A cysteine flanked by two glycines marked the binding site on the target, an SMI1/KNR4 family protein from Bacillota, represented here by a sequence that may be a single domain. Around this loop lay aromatic and acidic side chains, which an 86-residue minibinder faced with two helices.

Target sequence: MWKLKILDLNKDSLFAKLNPPATETQIYKVSSTLKVEIPDELESLLKEVNGDGATFLSTEQIIRDNLFLRELEDFMPLDVFLFFAENGCGDYFGYSIRKNGEIDNNIFMWDHESDSRKWVAQGLDQFIERRKSEEI

Starting binder sequence: SREEEERLERQLERLEAEFRRAMERLDDRFRREMENLERNPSGGRRQRRRLAIFQYEYQTSRVESTYEEAYRRIMSELEEVRRRNR

Predicted starting complex, target first:
């Protein structure tokens, strides 16, 4: 259950706030606006918690931030990711998007200062565990 | 009860102090990032400036929204307790 894992991840945070579940319309707006298929596990997480005010972006934030990052020049292309989380230091976490638009649950961190793209997890379970242990 | 009222008042003070500290950290980070961009004229300075401003505005808005919601919740409870104590 994603909600319980997010509560545990944020147990010491005063600013974390688990938003109500995303609606089907909110989920559809992400995929239709960004032209990507949302991974089943991310859709499941958003249907339990639509952003937590800390690590995970809400559907509205996913749309806004991905559109903004995609228009930035002088970085290597950022439209190869579906960003869904952040670290609070300006860096983003995103699924890699394959050439055919499919996502295979490999999660990368984009370091906004160096423009590096580093693999950090396969799937949300591993991502949450590594965020909790502060490996990433 | 008066004890309940005092607990909520202390919660509000803690919330306000944490909000101030969070905003100070965001302001300090933004200032340092802007100063670093001015010292290091790279080919991507304009875009990195846009990103820094975007992130600062987003993060300050998030902290402000979280504070406002927590404030309303605590104040609503405090007003109910005060009404019961009259």

All structures and outcomes were computed, each verdict resting on a model's assessment of the predicted interface rather than on an experiment. Every step altered the running best, initially the starting binder, and was compared with it.

## Step 1: positions 18, 59 and 62

E18->D/Q59->Y/R62->P ranked worse and was discarded. Binder E18, in the first helix, had lain against target L14 and F15. In the second helix, Q59 had grazed target E86, G88 and G90, and R62 had hydrogen-bonded to the target's G53 backbone. The variant could not be placed reliably. Proline may have disturbed the helix, but no substitution was isolated.

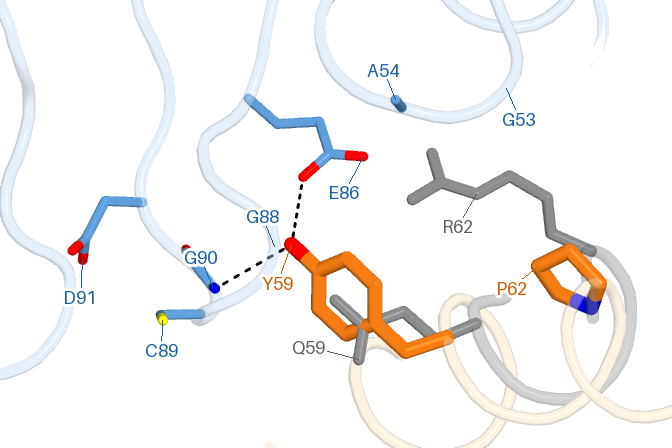
Q59->Y and R62->P near target G53, E86 and the G88–D91 loop, with old side chains gray, new ones orange and target residues blue. In every panel, a dashed line is a polar contact in that particular model; some don't hold up in repeat predictions, and the text doesn't count them.

## Step 2: position 55

Q55->F greatly increased predicted affinity and became the running best. The second-helix glutamine had hydrogen-bonded to the backbone of target G90. Phenylalanine gave up that bond but rested against G90 and reached target F68, W110 and H112, suggesting that this aromatic hollow preferred a ring to an amide. The first helix also gained contacts at target S13 and F15.

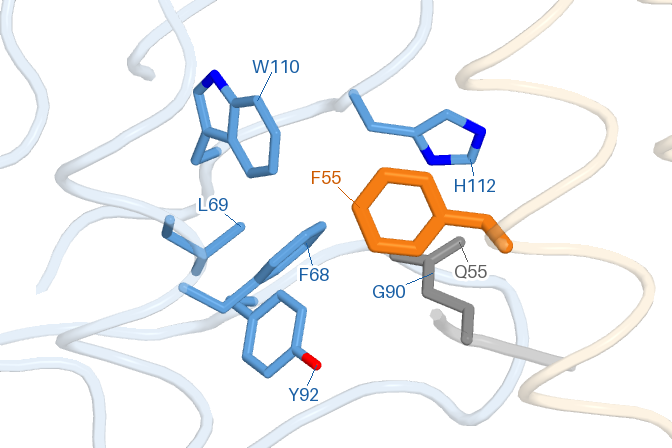
Q55->F among target F68, G90, W110 and H112.

## Step 3: position 59

Q59->N left the ranking essentially unchanged and was not kept. In the running best, glutamine hydrogen-bonded to target E86 and touched G88 and C89, whereas the shorter asparagine reached only G88. The bond apparently contributed little.

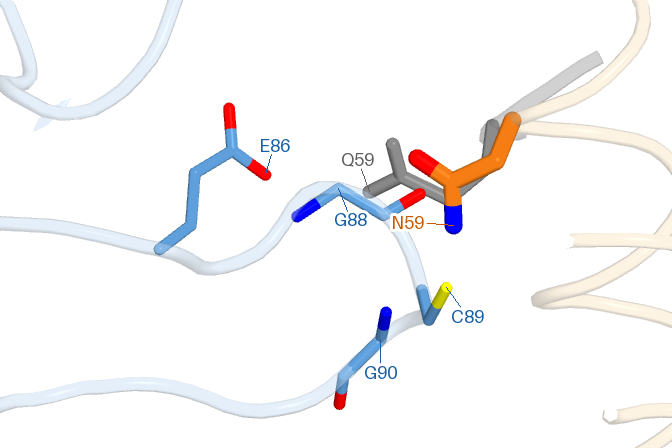
Q59->N beside target E86, G88 and C89.

## Step 4: position 51

L51->Y gave a better predicted binder and was carried forward. At this second-helix position, leucine had contacted only target F75. Tyrosine kept that contact, extended to L72 and hydrogen-bonded to the E73 backbone, so its longer side chain plausibly covered more of the target loop.

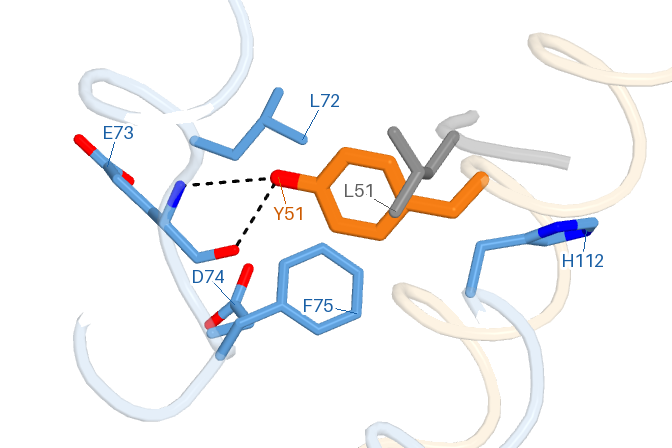
L51->Y against target L72, E73 and F75.

## Step 5: position 14

R14->Q made no appreciable difference to predicted affinity, and arginine stayed. This first-helix residue had leaned on target L14, which glutamine only brushed. A nonpolar partner presumably had little use for the charge.

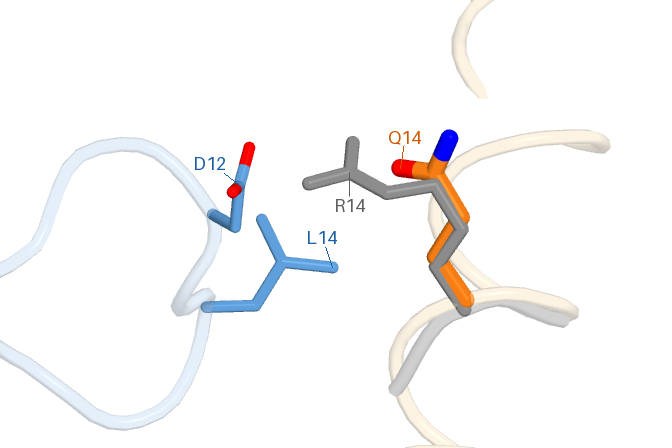
R14->Q near target D12 and L14.

## Step 6: position 29

With R29->L, predicted affinity decreased sharply, and the variant was dropped. From the first helix, arginine had formed salt bridges with target D91, D111 and E113. Leucine instead touched target C89, and the binder shifted, losing contacts at target S13 and L14. The acidic cluster probably needed a positive partner.

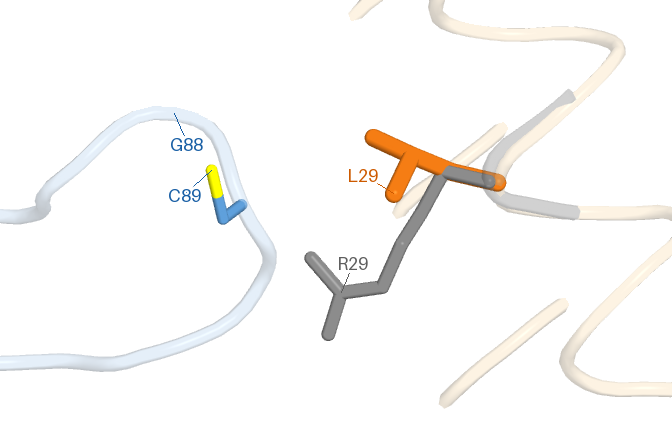
R29->L near target G88 and C89, with the old binder superimposed on the new pose.

## Step 7: position 11

Q11->S ranked about level with the running best and was not adopted. Serine scarcely reached target L14, against which glutamine had rested. This contact, early in the first helix, appeared dispensable.

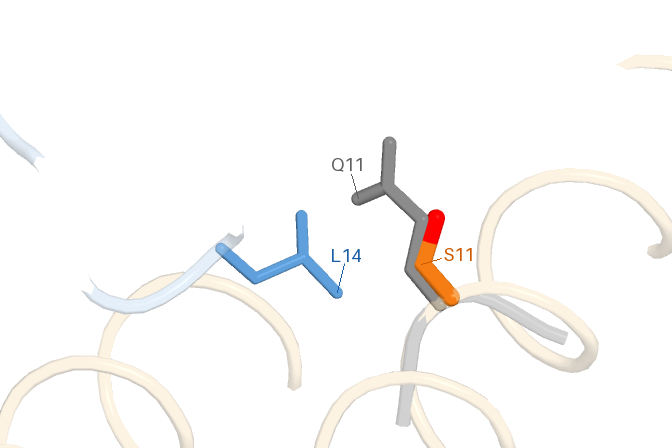
Q11->S beside target L14.

## Step 8: position 47

Q47->N was neither a better nor a poorer predicted binder, so glutamine remained. Both amides touched target D74 from the second helix, and asparagine added a hydrogen bond to it. Exposed hydrogen bonds compete with water, which may explain the lack of benefit.

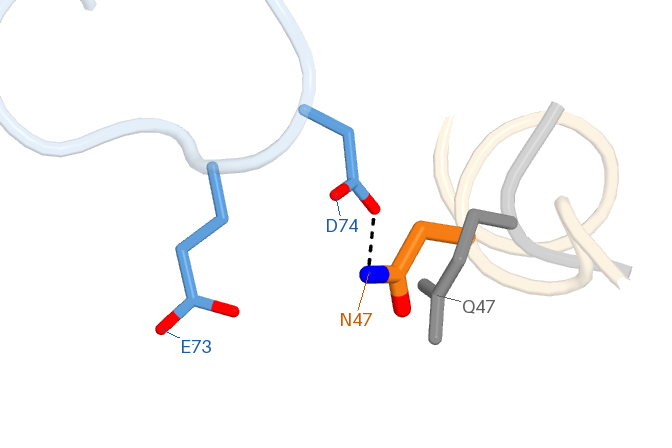
Q47->N near target E73 and D74.

## Step 9: position 51

Predicted affinity held steady with Y51->M, and tyrosine was retained. Methionine lost the contact with target L72 and the bond to the E73 backbone, but lay against D74 and F75. Reaching further along this loop than leucine did may therefore have mattered more than the ring or its hydroxyl.

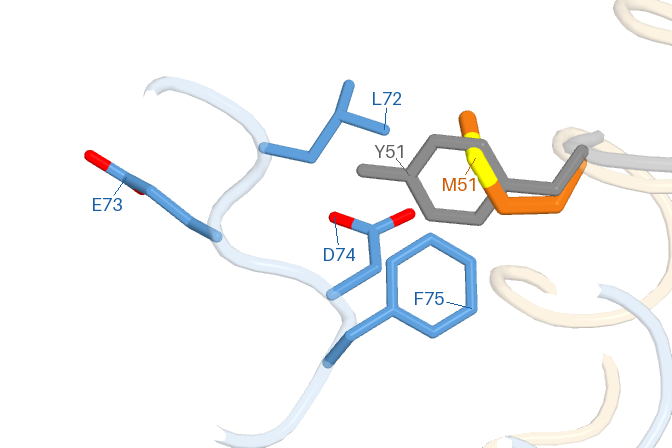
Y51->M along target L72, E73, D74 and F75.

## Step 10: position 62

R62->A ranked far worse and was set aside. Arginine by now formed a salt bridge with E86, on a target strand, while alanine made no lasting contact. Binder Y51 also lost its bond to target E73. The charge pair probably anchored this part of the second helix.

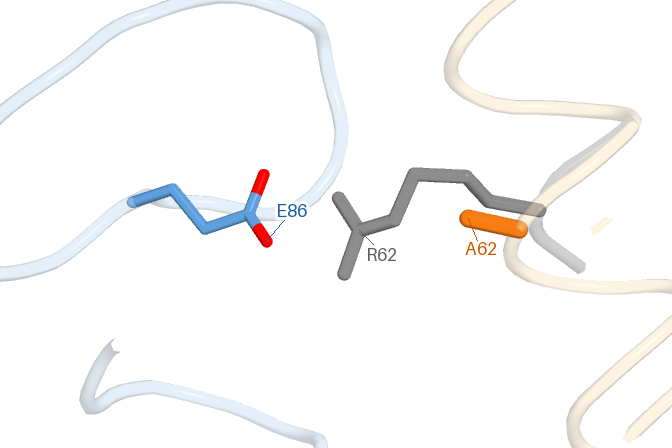
R62->A opposite target E86.

## Step 11: position 26

L26->Q produced a much poorer predicted binder and was not retained. The first-helix leucine had sat against target C89, a contact that glutamine exchanged for a hydrogen bond to the G88 backbone. The weakly polar cysteine was likely better covered by a hydrocarbon side chain.

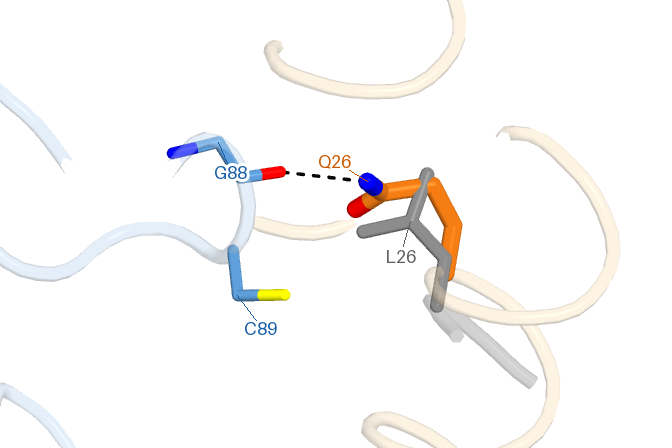
L26->Q beside target G88 and C89.

## Step 12: position 55

F55->L decreased predicted affinity substantially, so phenylalanine stayed. Leucine still touched target G90 and H112 but fell short of F68 and W110, and binder Y51 and Q59 lost hydrogen bonds. As glutamine had also done poorly here, the hollow seemed to need the size and shape of a ring, beyond mere hydrophobicity.

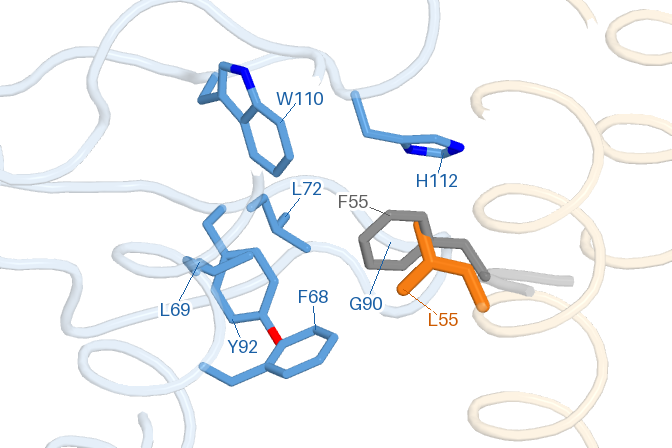
F55->L among target F68, G90, W110 and H112.

## Step 13: positions 14, 59 and 69

R14->Q/Q59->N/E69->R ranked better and became the running best. Binder Q14 still touched target L14, and N59 kept contact with target G88 and C89 while losing G90 and the E86 bond. In the second helix, R69 gave up glutamate's salt bridge to target K17 and found no stable partner. Binder Y51 moved its hydrogen bond from target E73 to D74.

These contacts did not readily explain the gain. The first two substitutions had been neutral individually, but E69->R was never tried alone, so its effect could not be separated from that of the combination.

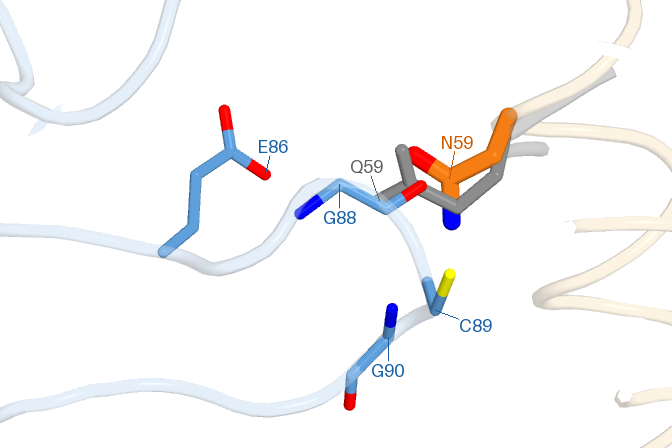
Q59->N near target E86, G88, C89 and G90.

## Step 14: positions 12, 48 and 54

L12->F/R48->K/F54->Y had no clear effect on the ranking and was not kept. Neither residue at position 12, in the first helix, engaged the target consistently. In the second helix, lysine skimmed target E113 as arginine had, and tyrosine preserved phenylalanine's contact with target F68.

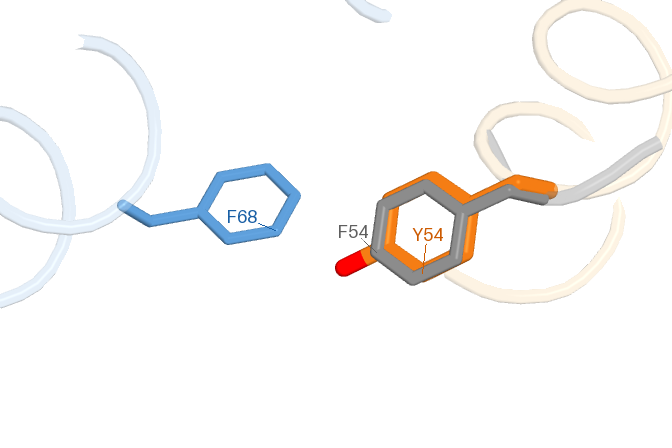
F54->Y against target F68.

## Step 15: positions 22, 29 and 59

A large decrease in predicted affinity followed A22->E/R29->K/N59->W, and the set was discarded. In the first helix, glutamate pressed on target F15, which alanine had only grazed. Lysine kept the salt bridges to target D91 and D111 and touched C89, but lost E113. Tryptophan contacted target G90 and Y92 in place of G88 and C89. A charge beside a nonpolar ring, reduced pairing with the acids or added bulk could each have contributed.

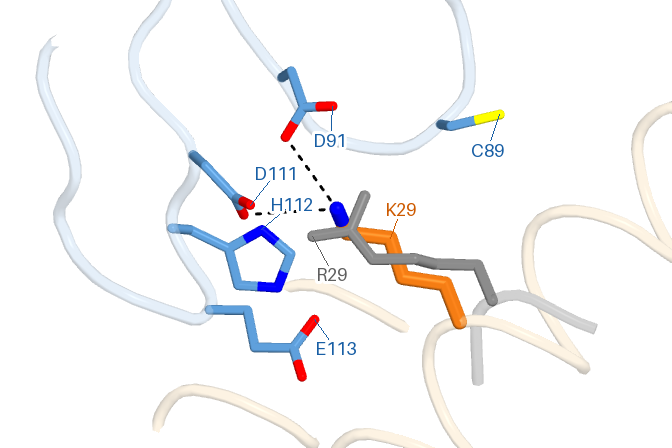
R29->K near target C89, D91, D111 and E113.

## Step 16: position 48

R48->K alone ranked much like the running best, which was left as it was. Both side chains made only marginal contact with target E113, consistent with a peripheral position that accepted either basic residue.

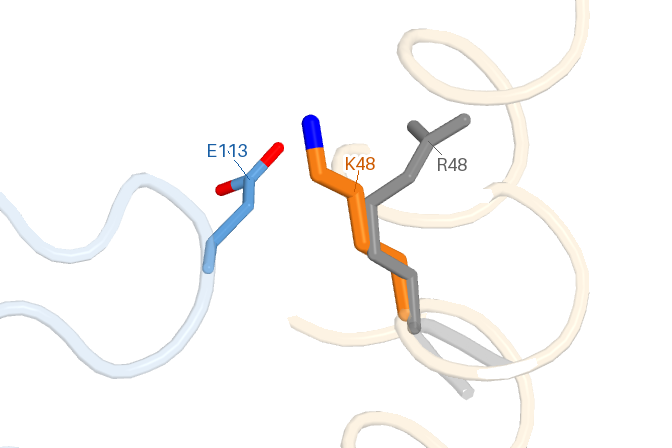
R48->K near target E113.

## Step 17: position 52

A52->H was a far poorer predicted binder and was abandoned. The second-helix alanine had just reached target H112. Histidine lay against target E113, while binder E33 lost its packing with H112 and binder Y51 its bond to target D74. The larger side chain may have crowded the H112 loop.

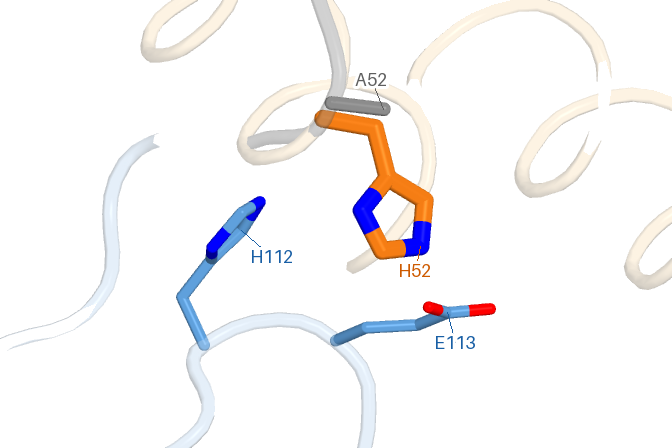
A52->H beside target H112 and E113.

## Step 18: position 63

V63->T left predicted affinity about the same, and valine was kept. Both residues contacted target F15 from the second helix, their similar branched shapes presumably serving equally well.

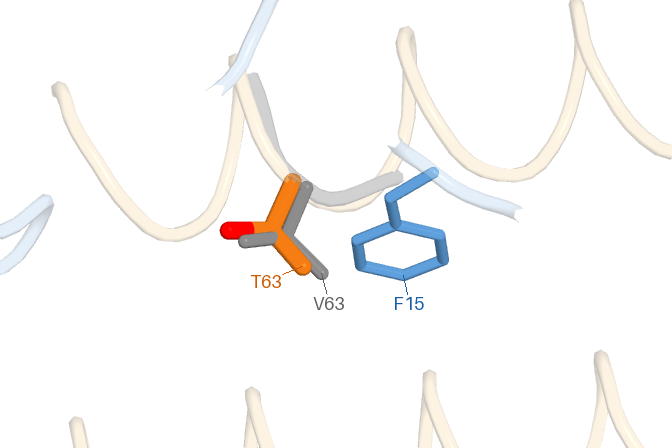
V63->T against target F15.

## The resulting design

The best design overall came from step 13 and carried R14->Q/L51->Y/Q55->F/Q59->N/E69->R. It ranked far better than the starting binder, and its interface was predicted with confidence.

Final binder sequence: SREEEERLERQLEQLEAEFRRAMERLDDRFRREMENLERNPSGGRRQRRRYAIFFYEYNTSRVESTYERAYRRIMSELEEVRRRNR

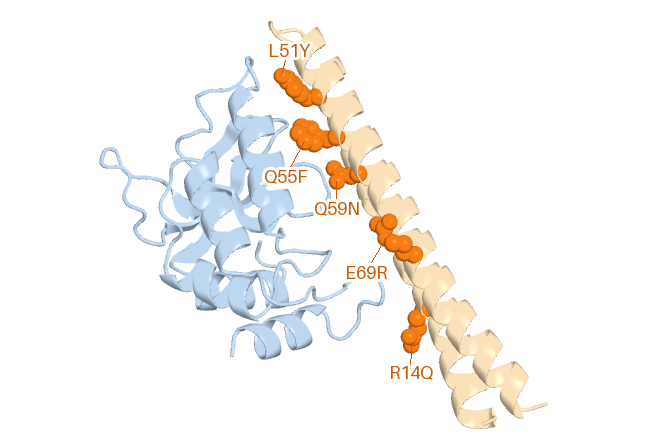
The final complex, with the target pale blue, the binder pale orange and side chains that differ from the start as orange spheres.

## What the target asked of a binder

The predictions favored an aromatic ring at binder position 55, facing target G90 and H112, although the contacts F55 first made with F68 and W110 were absent from the final model. They also favored nonpolar leucine at 26 over target C89, arginine at 29 for target D91, D111 and E113, and arginine at 62 for target E86. Position 51 did best with a long side chain, tyrosine or methionine, along the target's L72–F75 loop, and position 52 with a small one.

In the final model, binder L15, E18, F19, V63, T66 and Y67 surrounded target F15, though this patch was only lightly probed. Positions 11, 14, 47, 48, 54, 59 and 63 tolerated the modest changes tried.

The predictions argued against removing the charge at 29 or 62, placing an amide at 26 or 55, shrinking 55 to leucine, or enlarging 52. Proline at 62 and large rings at 59 were suspect, but appeared only in combinations. An added hydrogen bond did not by itself ensure higher predicted affinity.